Fitting a nanobody to a DUF6881 protein

The starting design is a nanobody that sits against a DUF6881 domain-containing protein from Undibacterium, mainly through its CDR3 loop.

Target: MKSKFVDQKLVRNMRYFQVDWLQENDEYPITIFAEIDDEGWEIRKIEVFRDRHKGFAENFEDEGETMLGEKPWPEIEVIVSDDQFKARELSSAEFESEWLKRFENS

Starting nanobody: QVQLVESGGGSVQAGGSLRLSCAASGSISEFYVMAWFRQAPGKGREGVAVIGRRGRYGDAVKGRFTISQDNAKNTLYLQMNSLKPEDTAMYYCAAVPFLGSRRPFRGTSAYDYWGQGTQVTVSS

Predicted complex (target, then binder):
Amino acid sequence: MKSKFVDQKLVRNMRYFQVDWLQENDEYPITIFAEIDDEGWEIRKIEVFRDRHKGFAENFEDEGETMLGEKPWPEIEVIVSDDQFKARELSSAEFESEWLKRFENS
Amino acid sequence: QVQLVESGGGSVQAGGSLRLSCAASGSISEFYVMAWFRQAPGKGREGVAVIGRRGRYGDAVKGRFTISQDNAKNTLYLQMNSLKPEDTAMYYCAAVPFLGSRRPFRGTSAYDYWGQGTQVTVSS
């Protein structure tokens, strides 16, 4: 039986989303940018709040206003079935552009 | 629409245990973050526990209370062990869609849906 040797780049199958959350509670973000693995777990996340400040996370152990989710995402179709949410899939380049700006107020 | 109904409250002697349940209507499943709050007489509503991989707990209950969830039954639980008289309170289940950050542990305004509460009374 042959052992399979997989480069780290070849194992990663990430998807990227922008989700707009149409709600009136200032404790919640109005926009979420997320990097999601093939099991639905958040890998990196940016939250934009109504006053335009941002929170972000990239490690599960990050402590702060924004933390990686404690549950995997369902399929995006489930999320947008709730009319509070509108979503679009991003390219990796689009997500990285937002990630590079995570320290800026929007 | 989410509706939440707590049960399992009651009277117990100090040192005893209770398990609270929060039955959710609709699809409360994996899409919502759920939490337990409590309010003792004359006090504000305080966070008790928030569901998660490890859970988050208020300092007064760490090591004694365990939060869990059964998605197949749309039910949140709070196992309360080693109960103390200061645990006497009305206990509330709360929920919000999970896509935001982890909710402020003590922030009631971060939760959209609330149950009616179940009373827990711990006698010495």

Numbering runs sequentially along each chain, without an antibody scheme. The binder's P97, F98 and L99 cover a hydrophobic patch formed by target W21, W73, P74, I79 and F85. CDR1 hydrogen-bonds to target K71, CDR2 touches target W41, and the end of CDR3 rests on target Y28.

Every structure and effect here comes from a computer model's assessment of the interface, not from measurement. Each round mutates the incumbent, the best binder design so far.

1. Binder P97 touches target W21, R102 forms a salt bridge with target E70, and the A110 backbone bonds to target Y28. What does P97→N/R102→P/A110→I do?

Result: Predicted affinity increases, and this becomes the incumbent. The salt bridge goes, but I110 packs against target E27 and Y28, and L99 reaches target W21. The added packing may outweigh the lost charge pair.

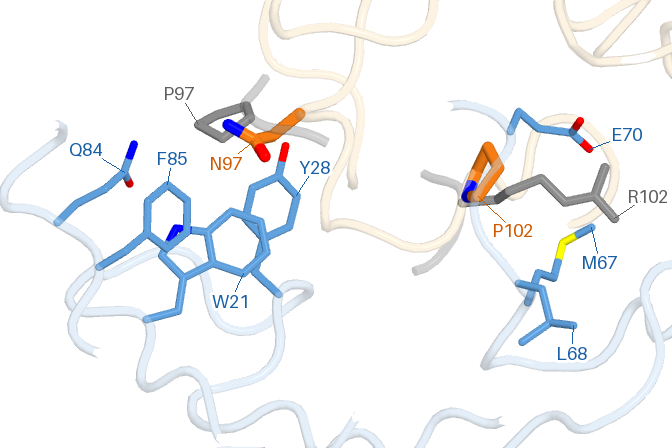
R102→P and P97→N near target W21, M67 and E70, with old side chains gray, new ones orange and target residues blue. Throughout, dashed lines are the polar contacts of just the one model drawn; only those that persist from model to model count as bonds in the text.

2. Binder R53 lies against target W41 and F60, L99 fills the hydrophobic patch, and S109 hydrogen-bonds to target E27. How does R53→N/L99→I/S109→I fare?

Result: By the model, it is far less likely to bind. The pose shifts, N53 loses target W41, I109 loses the hydrogen bond, and I99 keeps only target I79. Isoleucine branches nearer the backbone than leucine and may fit the patch poorly.

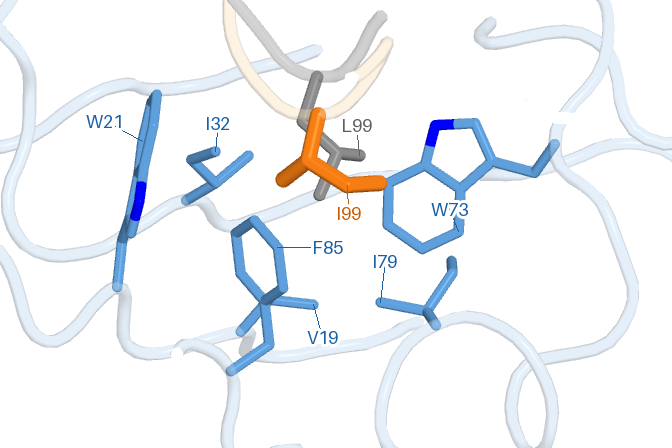
L99→I among target W21, W73, I79 and F85.

3. Binder L99 sits in the patch, R106 bonds to the backbone of target E63, and S109 to target E27. What follows from L99→Y/R106→G/S109→R?

Result: Predicted affinity decreases sharply. In a shifted pose, Y99 hydrogen-bonds to target K45 and E47, but G107's neighbour G106 and the new R109 hold no stable contact. Those losses may cost more than the tyrosine supplies.

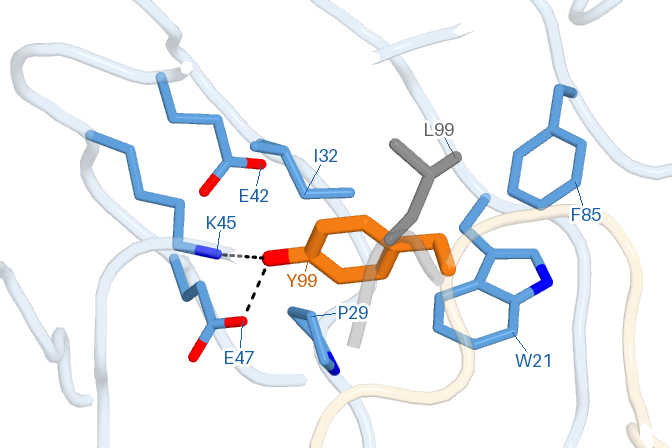
L99→Y with target W21, K45, E47 and F85.

4. Binder Y32 grazes target K71, F98 lies against target K71, W73, P74 and I79, and P102 brushes target M67 and E70. What about Y32→R/F98→V/P102→Y?

Result: Binding becomes much less likely, by the model, which cannot place the variant reliably. Valine may be too small to replace the ring, though there are no dependable contacts to confirm this.

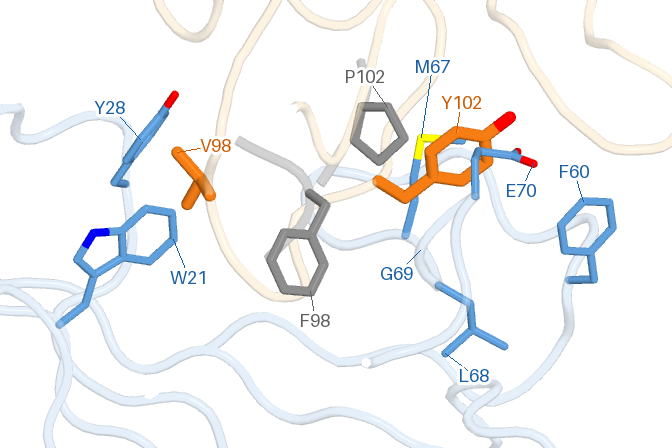
F98→V and P102→Y laid onto the earlier pose, with target W21, Y28, M67 and E70.

5. Binder S109 hydrogen-bonds to target E27, and I110 rests on target E27 and Y28. How does S109→G/I110→E compare?

Result: There is a large decrease in predicted affinity, and the pose is uncertain. Glycine removes a bonding hydroxyl, and the new glutamate plausibly repels target E27.

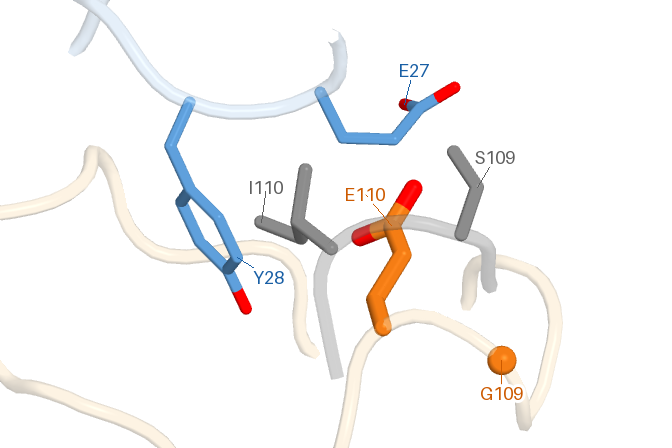
I110→E and S109→G beside target E27 and Y28.

6. Binder I51 skims target E70, R53 contacts target W41 and F60, and R103 pairs with target E65 and bonds to the target backbone. What comes of I51→L/R53→I/R103→Y?

Result: The model makes binding far less likely. The nanobody shifts, I53 keeps target W41, and Y103 merely leans on target M67. Removing two arginines probably suits this acidic surface badly.

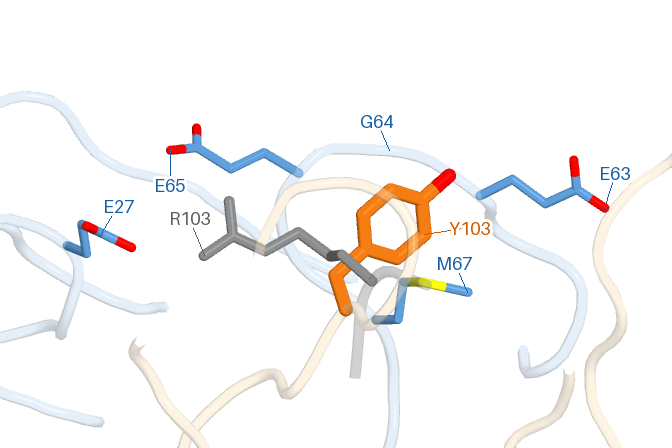
R103→Y near target E27, E65 and M67.

7. Binder F31 touches target V78, G100 grazes target W21 and E47, and P104 has no stable partner. What is the effect of F31→S/G100→P/P104→L?

Result: The design is more likely to bind, by the model, and becomes the incumbent. In a shifted pose, S31 meets target P74, P100 packs against target W21 and F85, and L104 against target W21, E27 and Y28. CDR2 gains backbone bonds to target E70. Fuller coverage of the aromatic rings probably contributes.

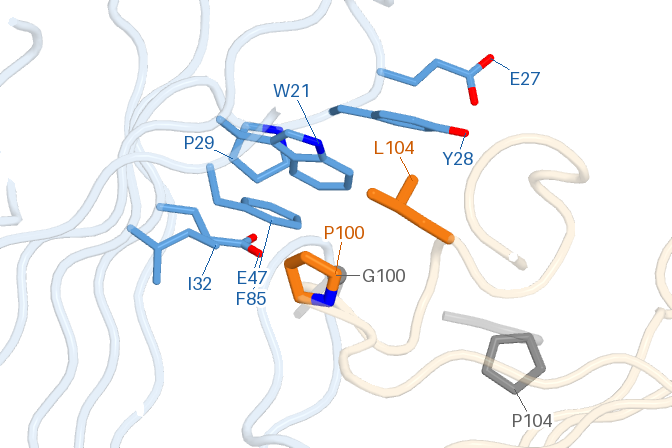
G100→P and P104→L with target W21, Y28 and F85.

8. Binder R56 now forms salt bridges with target E63 and E70, while P100 contacts target W21, K45 and F85. Where does R56→S/P100→G lead?

Result: Predicted affinity decreases greatly. Both new residues make only glancing contact, and the pose shifts, returning L99 to the patch. Lost charge pairing, lost proline packing and rigidity, or both could be responsible.

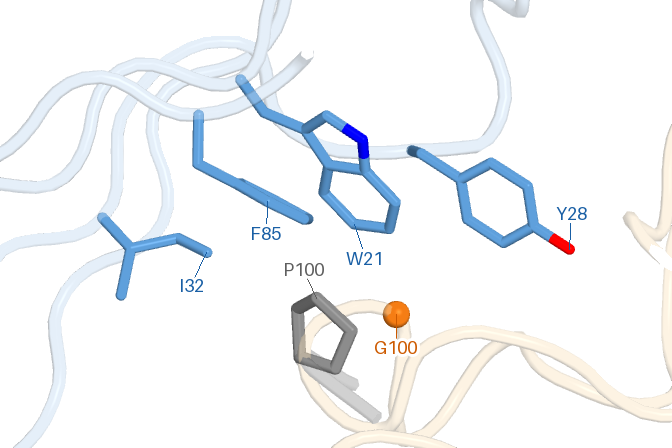
P100→G near target W21, Y28, I32 and F85.

9. The binder's G55 backbone bonds to target E70, and G107 brushes target Y28. What happens with G55→A/G107→D?

Result: Predicted affinity increases, and both mutations carry forward. A55 has no lasting contact, while D107 packs against target Y28 and hydrogen-bonds to it. A carboxylate suits a tyrosine hydroxyl, making D107 the likelier contributor.

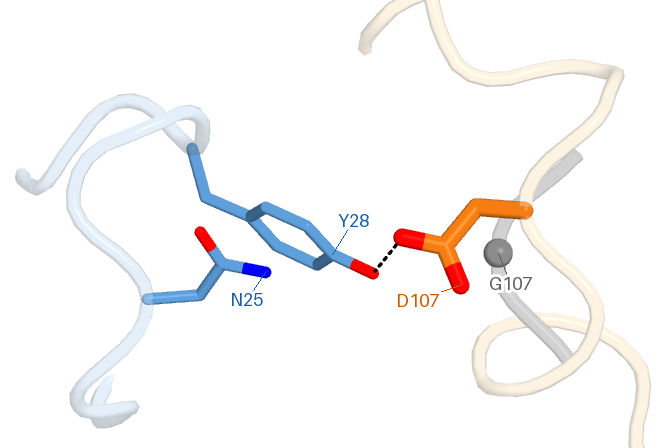
G107→D beside target N25 and Y28.

10. Binder S31 touches target P74, D107 holds target Y28, and T108 has no regular partner. How does S31→Y/D107→P/T108→D perform?

Result: This variant is much less likely to bind, by the model. Y31 spreads over target P72, W73 and P74, but P107 releases target Y28, and binder R54 and R56 each lose a salt bridge. The polar losses seem to outweigh the new packing.

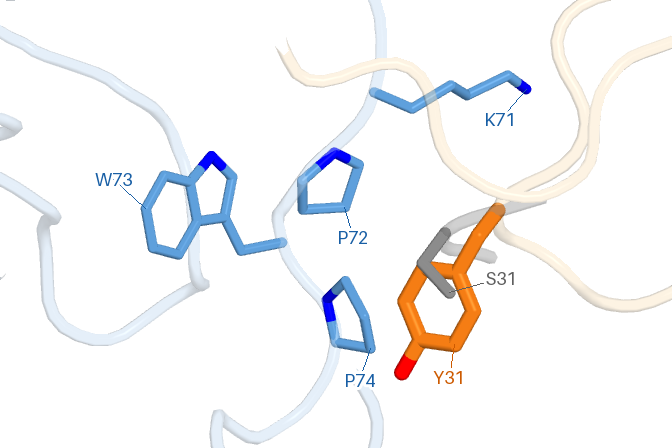
S31→Y with target K71, P72, W73 and P74.

11. Binder R53 lies on target W41 and F60, its backbone bonded to target E70, and R56 pairs with target E63 and E70. What does R53→Y/R56→K change?

Result: Predicted affinity is about the same, so the incumbent stays. Y53 keeps target F60 and the backbone bonds, and K56 still pairs with target E63, which apparently preserves enough.

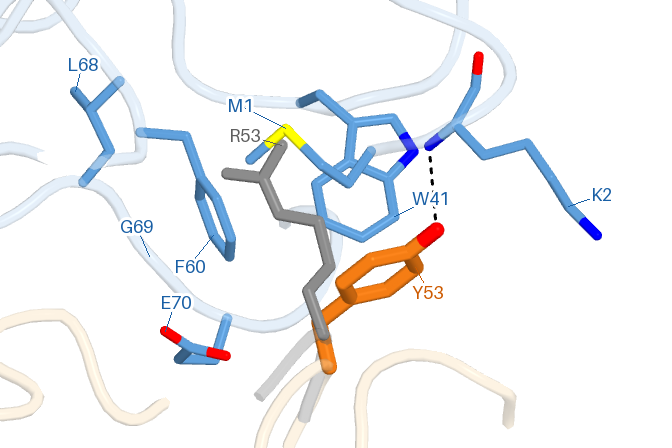
R53→Y near target M1, W41, F60 and E70.

12. Binder G52 skims target E70 and K71, next to R53 on target W41 and F60. How does G52→V/R53→F turn out?

Result: Predicted affinity decreases steeply. V52 presses on target E70 and K71, and F53 keeps target F60, but binder R54 and R56 lose contacts. Since a ring at 53 is tolerated in round 11, valine crowding the loop is the stronger suspect.

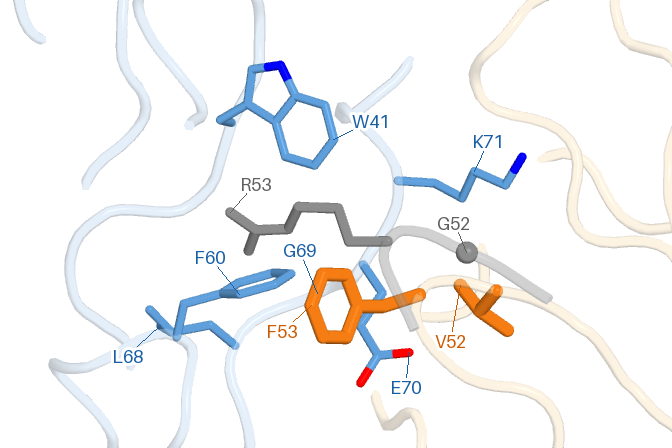
R53→F and G52→V with target W41, F60, E70 and K71.

13. Binder E30 grazes target K71 and P72, R54 grips target F60, E63 and E70, and L104 covers target W21 and Y28. What does E30→Q/R54→G/L104→W bring?

Result: Binding is less likely, by the model. G54 gives up the salt bridges, W104 trades target W21 for E27, and binder R103 loses its bonds to the target backbone. Any of these could contribute.

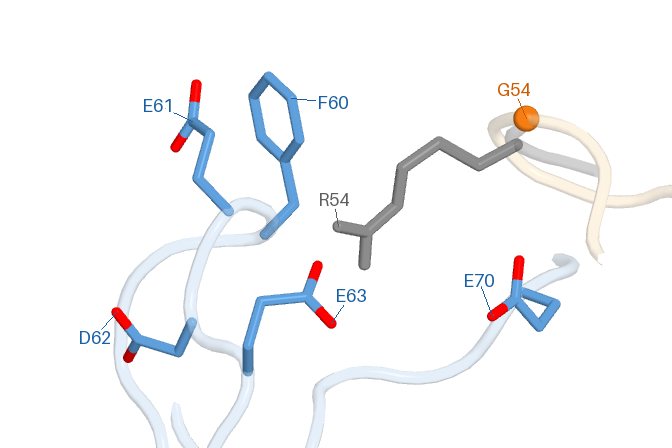
R54→G near target F60, E63 and E70.

14. Binder R56 pairs with target E63 and E70, F98 occupies the patch, and L104 contacts target W21 and Y28. What of R56→E/F98→L/L104→V?

Result: A large decrease in predicted affinity follows, with no trustworthy pose. Repulsion from the target's glutamates and reduced hydrophobic coverage are both plausible causes.

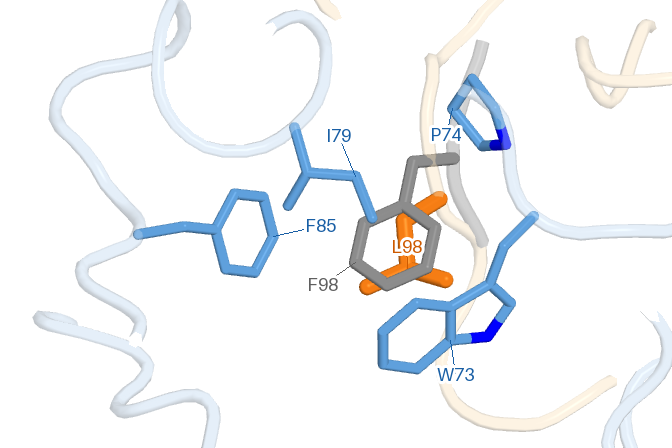
F98→L with target W73, P74, I79 and F85.

15. Binder G58 makes no consistent contact with the target. Does G58→A matter?

Result: Predicted affinity is essentially unchanged, and the incumbent stands. Alanine also finds no partner, presumably leaving the interface undisturbed.

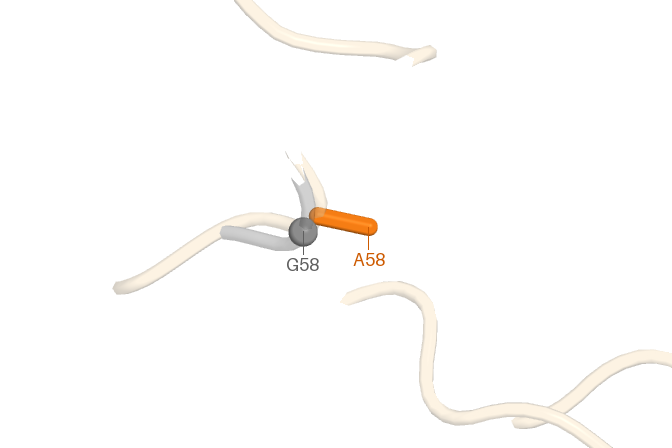
G58→A, with no target residue near enough to draw.

16. Binder F105 makes no consistent contact with the target. Does F105→W matter?

Result: Predicted affinity increases, and the mutation is kept. W105 has no stable target partner either, so the contacts do not explain the gain.

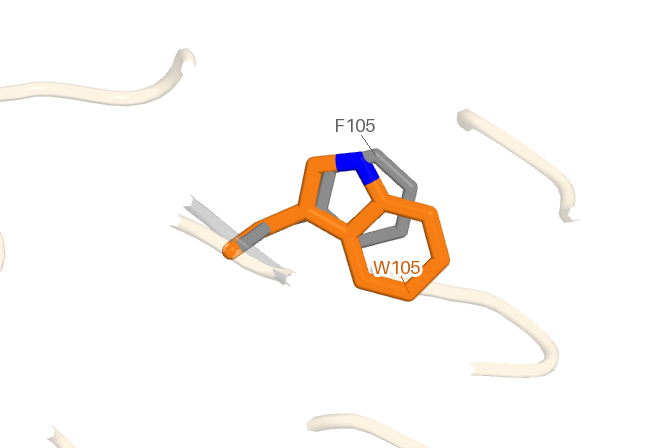
F105→W, with no target residue near enough to draw.

The round 16 design is the best overall and is far more likely to bind than the start, by the model. It carries F31→S/G55→A/P97→N/G100→P/R102→P/P104→L/F105→W/G107→D/A110→I, and its interface is predicted with confidence.

Final nanobody: QVQLVESGGGSVQAGGSLRLSCAASGSISESYVMAWFRQAPGKGREGVAVIGRRARYGDAVKGRFTISQDNAKNTLYLQMNSLKPEDTAMYYCAAVNFLPSPRLWRDTSIYDYWGQGTQVTVSS

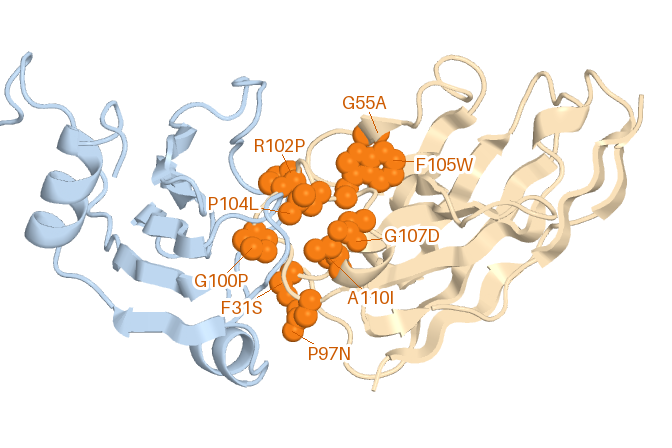
The final complex, with the target pale blue, the binder pale orange and side chains that differ from the start as orange spheres.

The predictions favor a hydrophobic CDR3: an aromatic ring at 98 against target W73, P74, I79 and F85, proline at 100 against target W21, I32 and F85, and aliphatic side chains at 104 and 110 over target W21 and Y28. Binder D107 and S109 add hydrogen bonds to that same tyrosine. The predictions also favor positive charge at binder 54 and 56, facing target E63 and E70, and arginine at 103, reaching the backbone of target E27 and E65. Position 53 accepts arginine or tyrosine against target F60, and tryptophan is preferred to phenylalanine at 105.

They disfavor acids at binder 56 or 110, smaller side chains at 98, bulk at 52, and stripping the charge from 54, 56 or 103. Because most mutations come in groups, these preferences are inferences, and only the gain from W105 is shown in isolation.